# Side-chain substitutions in a minibinder against a PadR-family domain

The site on this target, a transcription regulator PadR N-terminal domain-containing protein, poses a mixed chemical problem. Tyrosines and leucines offer nonpolar surface to cover, yet they lie among arginines, lysines and a glutamate, whose charges need water or a partner. A binder must accommodate both kinds of surface.

Target sequence: MYFPTSSALIEFLILAVLEQGDSYGYEISQTIKLIANIKESTLYPILKKLEGNSFLTTYSREFQGRMRKYYSLTNGGIEQLLTLKDEWALYTDTINGIIEGSIRHDKN

Starting binder, 71 residues: SSEILKILIKESEKIIKKYGDDDDADILEFILDFAEDLLEEIEEDEGEEFEEDLEEIIELLEDYIFYFRNQ

In silico complex, binder last:
């Protein structure tokens, strides 16, 4: 892919996935791989960072004879997601404005 | 193959038990969770479409097992 995907964008997308419901690592990874070629060993530190910032929490449930770890969005995570949606809107509007020629650095 | 993945899962479980508080063992445990989920997907669907995912997970497990064996 020509445009690399930053860890910040991956964090945003993880929170967006969890807004739709609790999920697990494999499911999260498959969604992120639609836009980024990320290894599981790289995804884990990002999830740990979000957990450490209290934007998500984890729990385990039995699934077909084994324990599966699930990720859940916290109230803090919801607030962070709303902030990131606003920042993304500004970011994309500015980029599109530059591409279209409607936004430029003014000399005066 | 899925047979190789099952072997690597069992070896990884032994490493996680031995090195339980190590940060790299935590990463290996996360990868192991992926591997188990992938095996379930392969058993539910016809397997040829999973070969790239299977190769990626096998390589990653082998890398971590090799790392811990050389500690």

Nothing here was measured: all structures and outcomes are computational predictions.

The starting binder engages the target mainly through its second helix, with some help from the third. Each mutant is compared with the parent sequence, the best design up to that point. Substitutions always refer to the binder.

## 1. Positions 27, 30, 34 and 37

Changing Ile27 to Lys, Phe30 to Lys, Phe34 to Ala and Asp37 to Ser greatly reduces predicted binding. In the parent, these helix 2 residues cover target Tyr26, Leu43, Tyr44 and Leu47, among others, and Asp37 pairs with target Arg66 and Arg68. The mutant cannot be placed reliably, and the loss cannot be assigned to any one substitution.

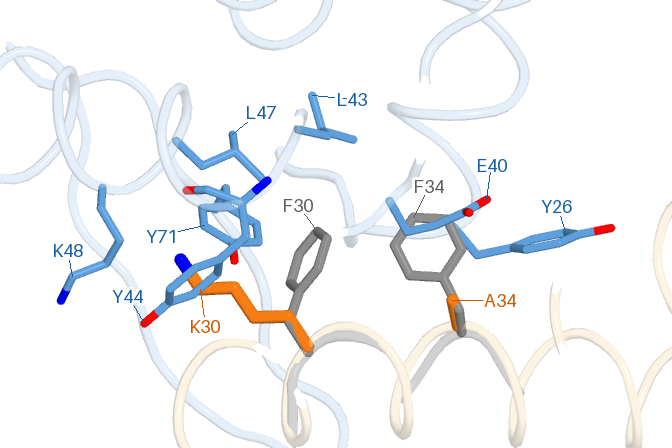
Phe30 to Lys and Phe34 to Ala are overlaid on the parent pose near target Tyr26, Leu43 and Tyr44, with old side chains gray, new ones orange and target residues blue. Only one of the repeated predictions is pictured each time, with dashes for its possible hydrogen bonds; the text follows the consensus of the predictions, so the two can differ.

## 2. Position 23

Asp23 to Glu leaves predicted binding unchanged. This helix 2 residue keeps its charge and gains a methylene group, but neither version makes lasting contact with the target.

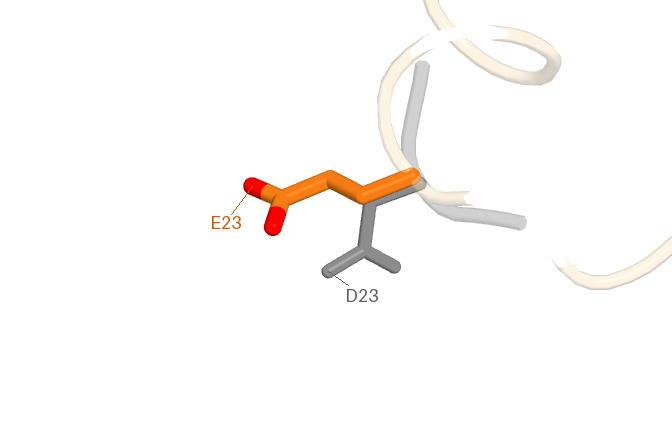
Asp23 to Glu is shown, with no target residue near enough to draw.

## 3. Position 36

The Glu36 to Asp mutant ranks about level with the parent. The shorter acid on helix 2 still rests against target Arg66 but loses the salt bridge to it, suggesting that this ion pair contributes little.

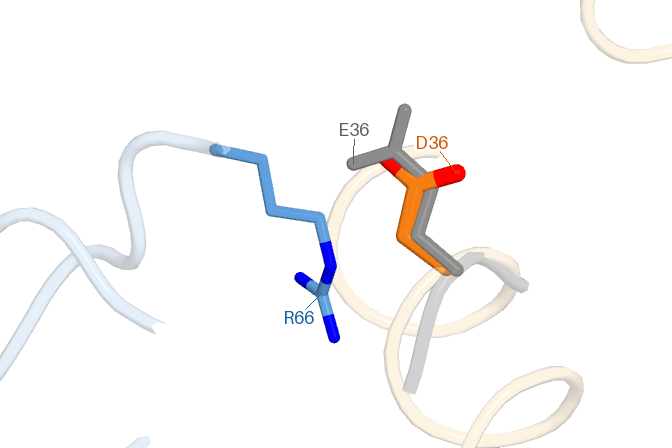
Glu36 to Asp is shown beside target Arg66.

## 4. Positions 36 and 44

Combining Glu36 to Asp with Glu44 to His has no clear effect on predicted affinity. Asp36 again gives up the salt bridge, while residue 44, further along helix 2, only grazes target Gln64 in either form. A new contact between binder Glu40 and that glutamine brings no evident benefit.

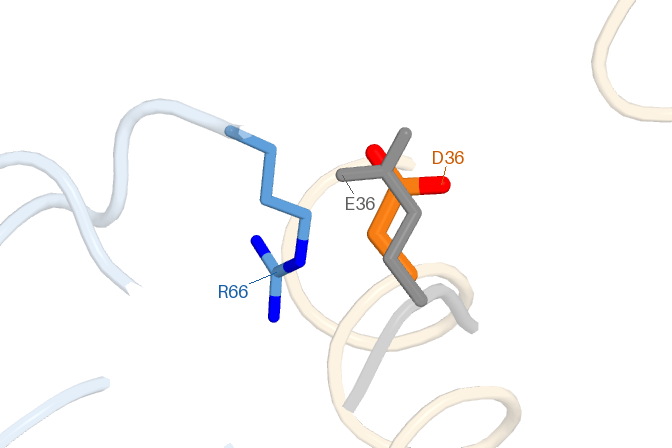
Glu36 to Asp is shown with target Arg66.

## 5. Position 30

Phe30 to Lys alone is predicted to destabilize the complex severely. The parent's ring on helix 2 lies against target Gly25, Glu40, Leu43, Tyr44 and Leu47, whereas the mutant has no dependable binding geometry. Lysine probably fails because it replaces a broad nonpolar face with a charge that is costly to bury. This substitution could by itself account for mutant 1.

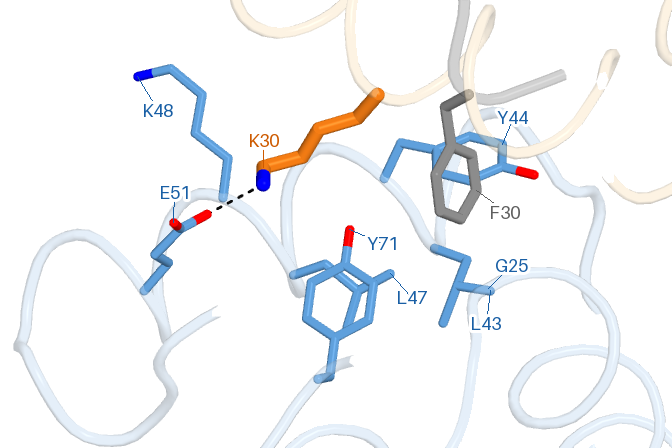
Phe30 to Lys is shown among target Gly25, Leu43, Tyr44 and Leu47.

## 6. Positions 34 and 38

With Phe34 to Lys and Leu38 to Tyr, the design is far inferior by the score. Both original helix 2 residues contact target Tyr26, and Phe34 also meets target Gly25, Ser29 and Glu40. The mutant's placement is uncertain. Added charge at 34 or added bulk at 38 could be responsible.

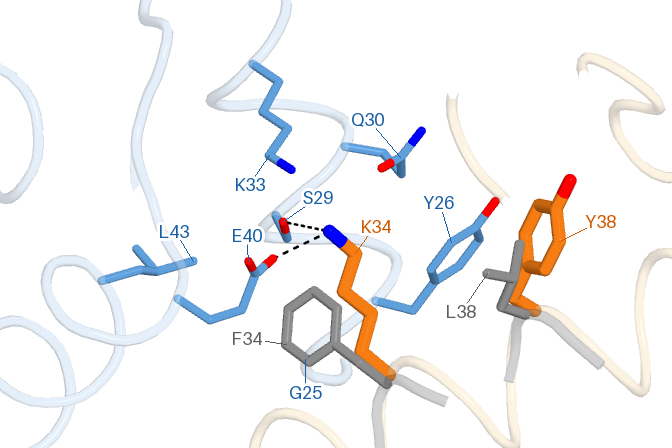
Phe34 to Lys and Leu38 to Tyr are shown near target Tyr26, Ser29 and Glu40.

## 7. Position 50

Predicted affinity is essentially the same after Phe50 to Leu. Both hydrophobic side chains merely brush target Tyr26 from a binder loop, so the ring appears dispensable.

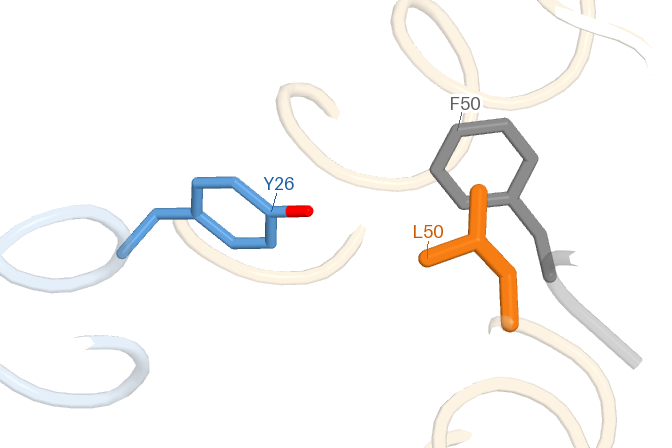
Phe50 to Leu is shown near target Tyr26.

## 8. Position 30

The Phe30 to Met mutant ranks lower. Of the ring's contacts, methionine retains only target Tyr44. Binder Ile31 gains contact with that tyrosine and Asp33 pairs with target Lys69, but binder Asp26, Ile27 and Phe34 lose contact with target Tyr44, Ser41 and Ser29, respectively. Hydrophobicity alone seems insufficient without the ring's flat, rigid shape.

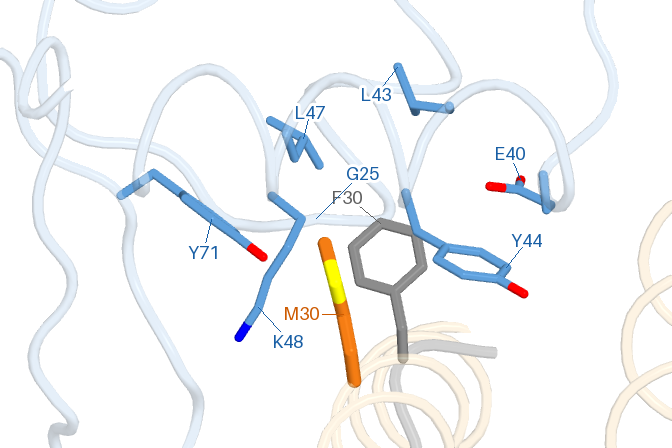
Phe30 to Met is shown with target Leu43, Tyr44 and Leu47.

## 9. Position 36

Glu36 to Arg improves predicted binding, and this mutant becomes the parent sequence. Arginine stays against target Arg66 without the salt bridge, and binder Asp53 gains a hydrogen bond to target Gln30. The local contacts do not readily explain why a like charge is favored, although reducing the binder's considerable negative charge may help.

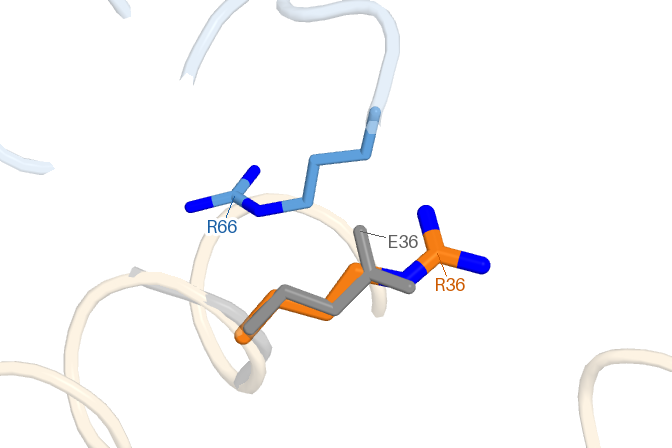
Glu36 to Arg is shown next to target Arg66.

## 10. Positions 30 and 41

Predicted affinity is much lower for Phe30 to Asn together with Glu41 to Tyr. The parent uses Phe30 against the target's nonpolar patch and Glu41, also on helix 2, against target Tyr26. No convincing complex emerges for the mutant. A small polar amide is a plausible cause, but the tyrosine may also contribute.

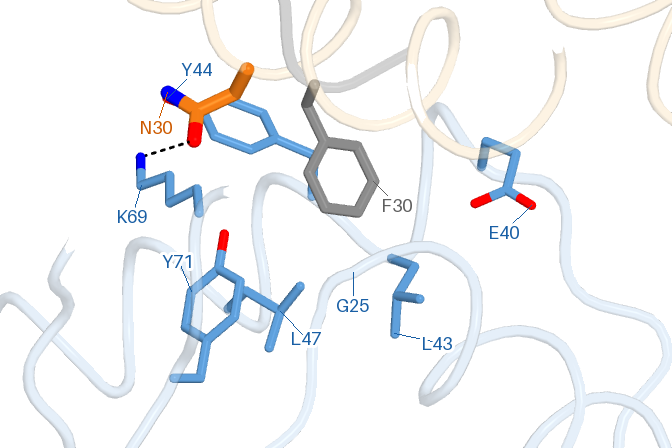
Phe30 to Asn is shown among target Leu43, Tyr44, Leu47 and Tyr71.

## 11. Position 30

Phe30 to Ser is inferior by the score. The binder shifts, bringing serine against target Tyr44, Pro45 and Lys48. Binder Asp33 and Phe34 take over contact with Tyr44 from Asp26 and Ile27, and Asp33 pairs with target Lys69. Serine is presumably too small to hold the original arrangement, and the new contacts do not make up for it.

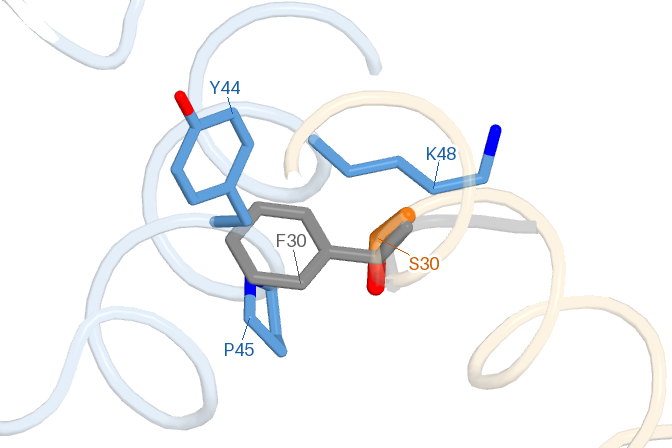
Phe30 to Ser is shown with the parent overlaid on the mutant pose, near target Tyr44, Pro45 and Lys48.

## 12. Positions 23 and 63

Asp23 to Glu plus Asp63 to Glu is predicted to stabilize the complex, and both are carried forward. Neither position, on helices 2 and 3 respectively, has a persistent target contact before or after, though binder Leu60 now reaches target Glu40. Glutamate favors helices more than aspartate does, so the effect may be indirect. Glu23 alone was neutral in an earlier parent, and Glu63 is not tested separately.

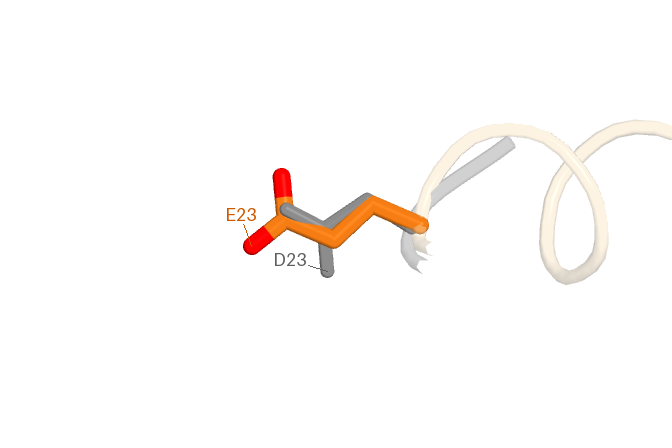
Asp23 to Glu is shown without target residues, none being close enough.

## 13. Position 34

The Phe34 to Ala mutant ranks higher and replaces the parent sequence. Alanine keeps contact with target Tyr26 and Glu40 but loses Ser29. Binder Phe30 now reaches target Tyr71, and binder Glu40 meets target Phe63, while the Asp53 hydrogen bond and the Leu60 contact disappear. A small, uncharged side chain may let helix 2 settle more favorably. The failure of mutant 1 evidently concealed a useful substitution.

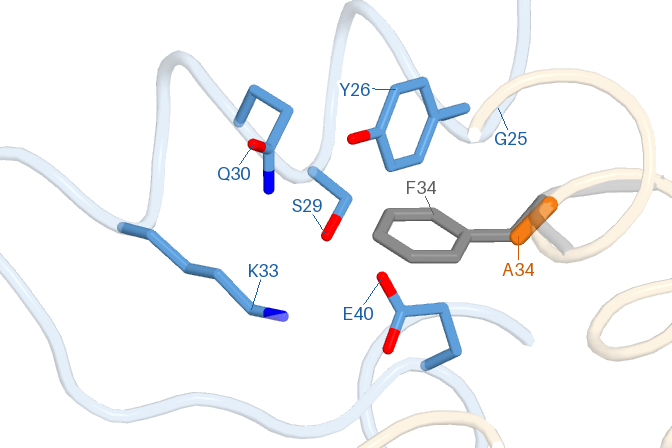
Phe34 to Ala is shown near target Tyr26, Ser29 and Glu40.

## 14. Positions 37 and 53

Asp37 to Tyr with Asp53 to Gln sharply reduces predicted binding. In the parent, Asp37 sits against target Tyr24 and Tyr26 and pairs with Arg66 and Arg68, whereas Asp53 on helix 3 only skims target Tyr26 and Gln30. The mutant's position on the target is unresolved. Crowding by the new ring is plausible, but neither substitution is isolated.

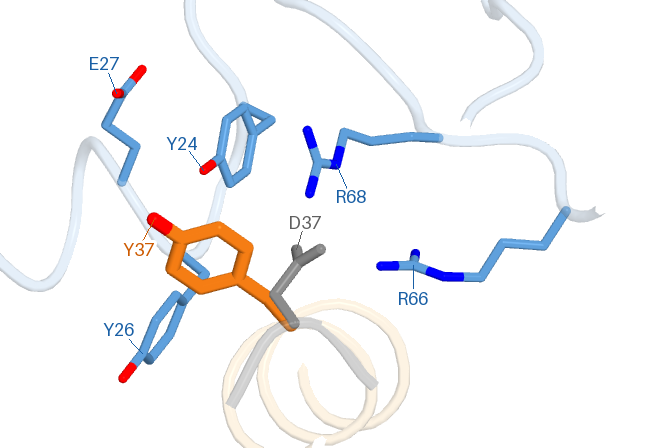
Asp37 to Tyr is overlaid on the parent pose among target Tyr24, Tyr26, Arg66 and Arg68.

## 15. Position 40

Glu40 to Asp is on a par with the parent by the score. The shorter helix 2 side chain keeps its salt bridge to target Arg66 but no longer reaches Arg68 or Phe63. Those longer-reaching contacts appear expendable.

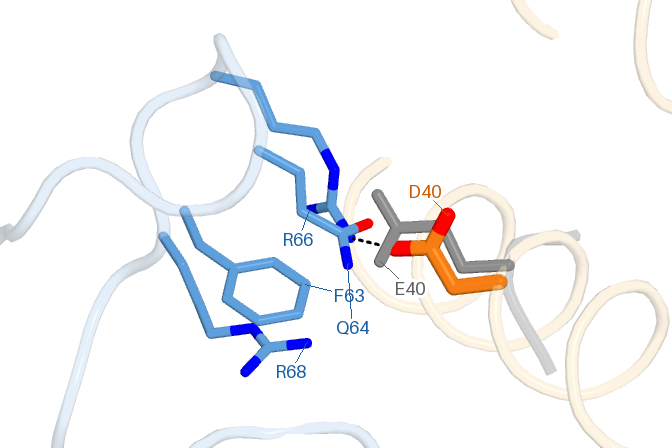
Glu40 to Asp is shown with target Phe63, Arg66 and Arg68.

## 16. Position 67

Tyr67 to Phe makes no appreciable difference to predicted binding. Neither ring engages the target consistently from this helix 3 position, so removing the hydroxyl costs no interface contact.

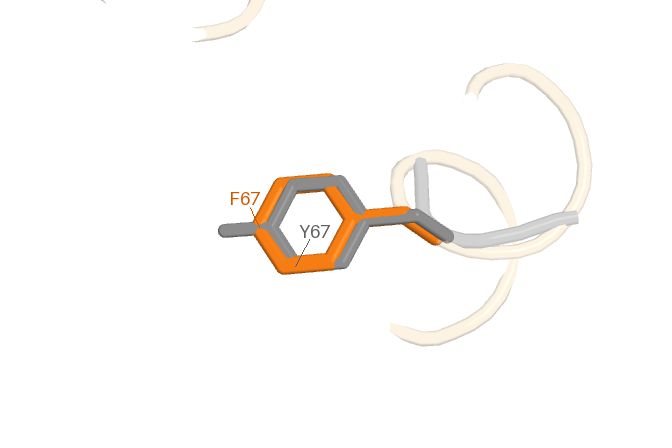
Tyr67 to Phe is shown, with no target residue in drawing range.

## 17. Positions 20, 36, 40 and 56

Predicted affinity is higher with Gly20 to Pro, Arg36 to Leu, Glu40 to Asp and Glu56 to Lys, and all four enter the parent sequence. Pro20, like the glycine, makes no stable target contact but may stiffen its loop. Leu36 keeps contact with target Arg66 without charge repulsion, and Asp40 behaves as in mutant 15.

On helix 3, Glu56 pairs with target Lys33 but lies near the like-charged target Glu40. Lys56 removes both interactions and only grazes target Asn37, while binder Leu60 regains contact with target Glu40. Relief of repulsion may contribute, but the gain belongs to the set as a whole.

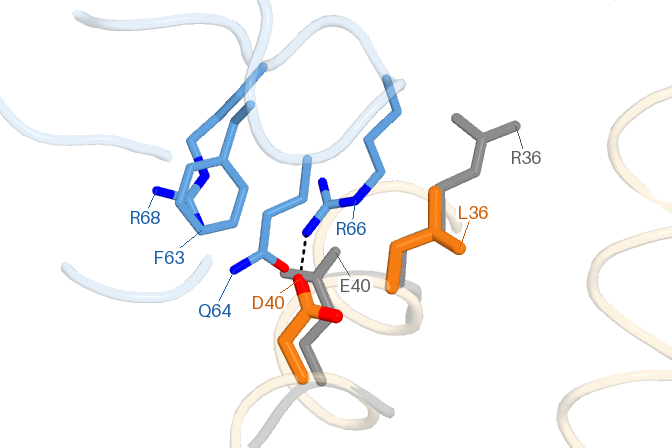
Glu40 to Asp and Arg36 to Leu are shown near target Phe63, Arg66 and Arg68.

## 18. Position 27

Ile27 to Phe is predicted to destabilize the complex strongly. The ring keeps isoleucine's contacts with target Ser41 and Tyr44 and adds Glu40. Binder Asp26 gains a hydrogen bond to target Tyr44 and a salt bridge to Lys48, and binder Ile31 meets target Glu40. However, binder Ile57, Leu60 and Tyr64 lose contact with target Glu40, Lys39 and Ser41, respectively. The extra bulk on helix 2 appears to pry helix 3 away.

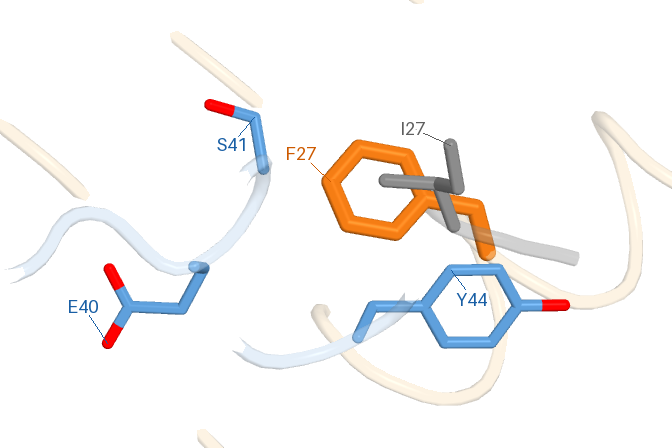
Phenylalanine replaces Ile27 beside target Glu40, Ser41 and Tyr44.

## 19. Position 37

With Asp37 to Ala, predicted binding is about unchanged, and the parent is retained. Alanine still contacts target Tyr24 and Tyr26 but forms no salt bridges. Binder Asp40 picks up target Arg68, and binder Glu44 gains a hydrogen bond to target Gln64, while Glu41 loses one to target Tyr26. Neighboring acids may compensate, and charge loss alone seems unlikely to explain mutant 14.

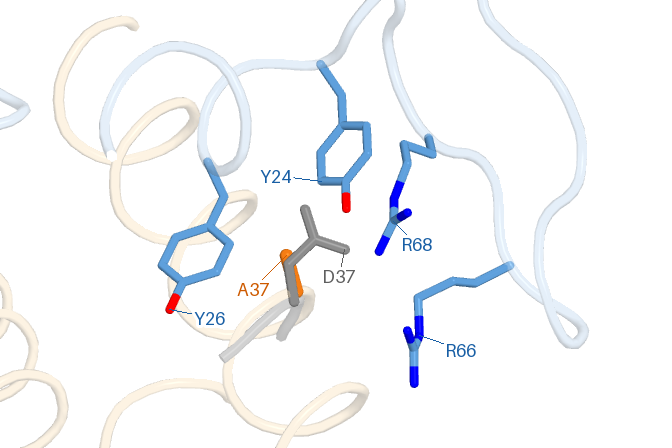
Asp37 to Ala is shown among target Tyr24, Tyr26, Arg66 and Arg68.

## The resulting design and what the target favors

Mutant 17 is the best design overall, ranking far above the start with a confidently predicted interface. It carries Pro20, Glu23, Ala34, Leu36, Asp40, Lys56 and Glu63.

Final sequence: SSEILKILIKESEKIIKKYPDDEDADILEFILDAALDLLDEIEEDEGEEFEEDLEKIIELLEEYIFYFRNQ

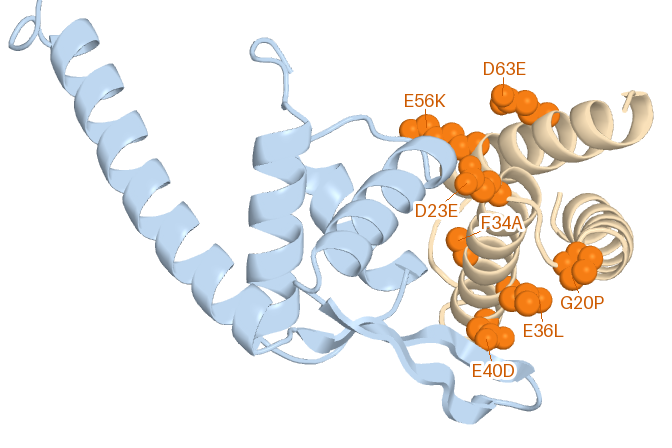
The final complex is shown with the target pale blue, the binder pale orange and side chains that differ from the start as orange spheres.

The predictions favor, above all, phenylalanine at binder position 30, set against target Gly25, Leu43, Tyr44, Leu47 and Tyr71. Flexible, polar and charged replacements all rank lower. Beside it, isoleucine at 27 covers target Ser41 and Tyr44 while allowing binder Ile57, Leu60 and Tyr64 to reach the target. Alanine is preferred to phenylalanine at 34, where it joins Leu38 and the hydrogen-bonding Glu41 around target Tyr26.

Near target Arg66 and Arg68, the models accept a compact residue at binder position 37 and either acid at 40. Individual salt bridges are dispensable, and position 36 needs no acid. Helix-favoring residues away from the interface may also help.

The clearest things to avoid are loss of the ring at 30 and added bulk at 27. Lysine at 34 and tyrosine at 37, 38 or 41 are also suspect, although each is tested only in combination.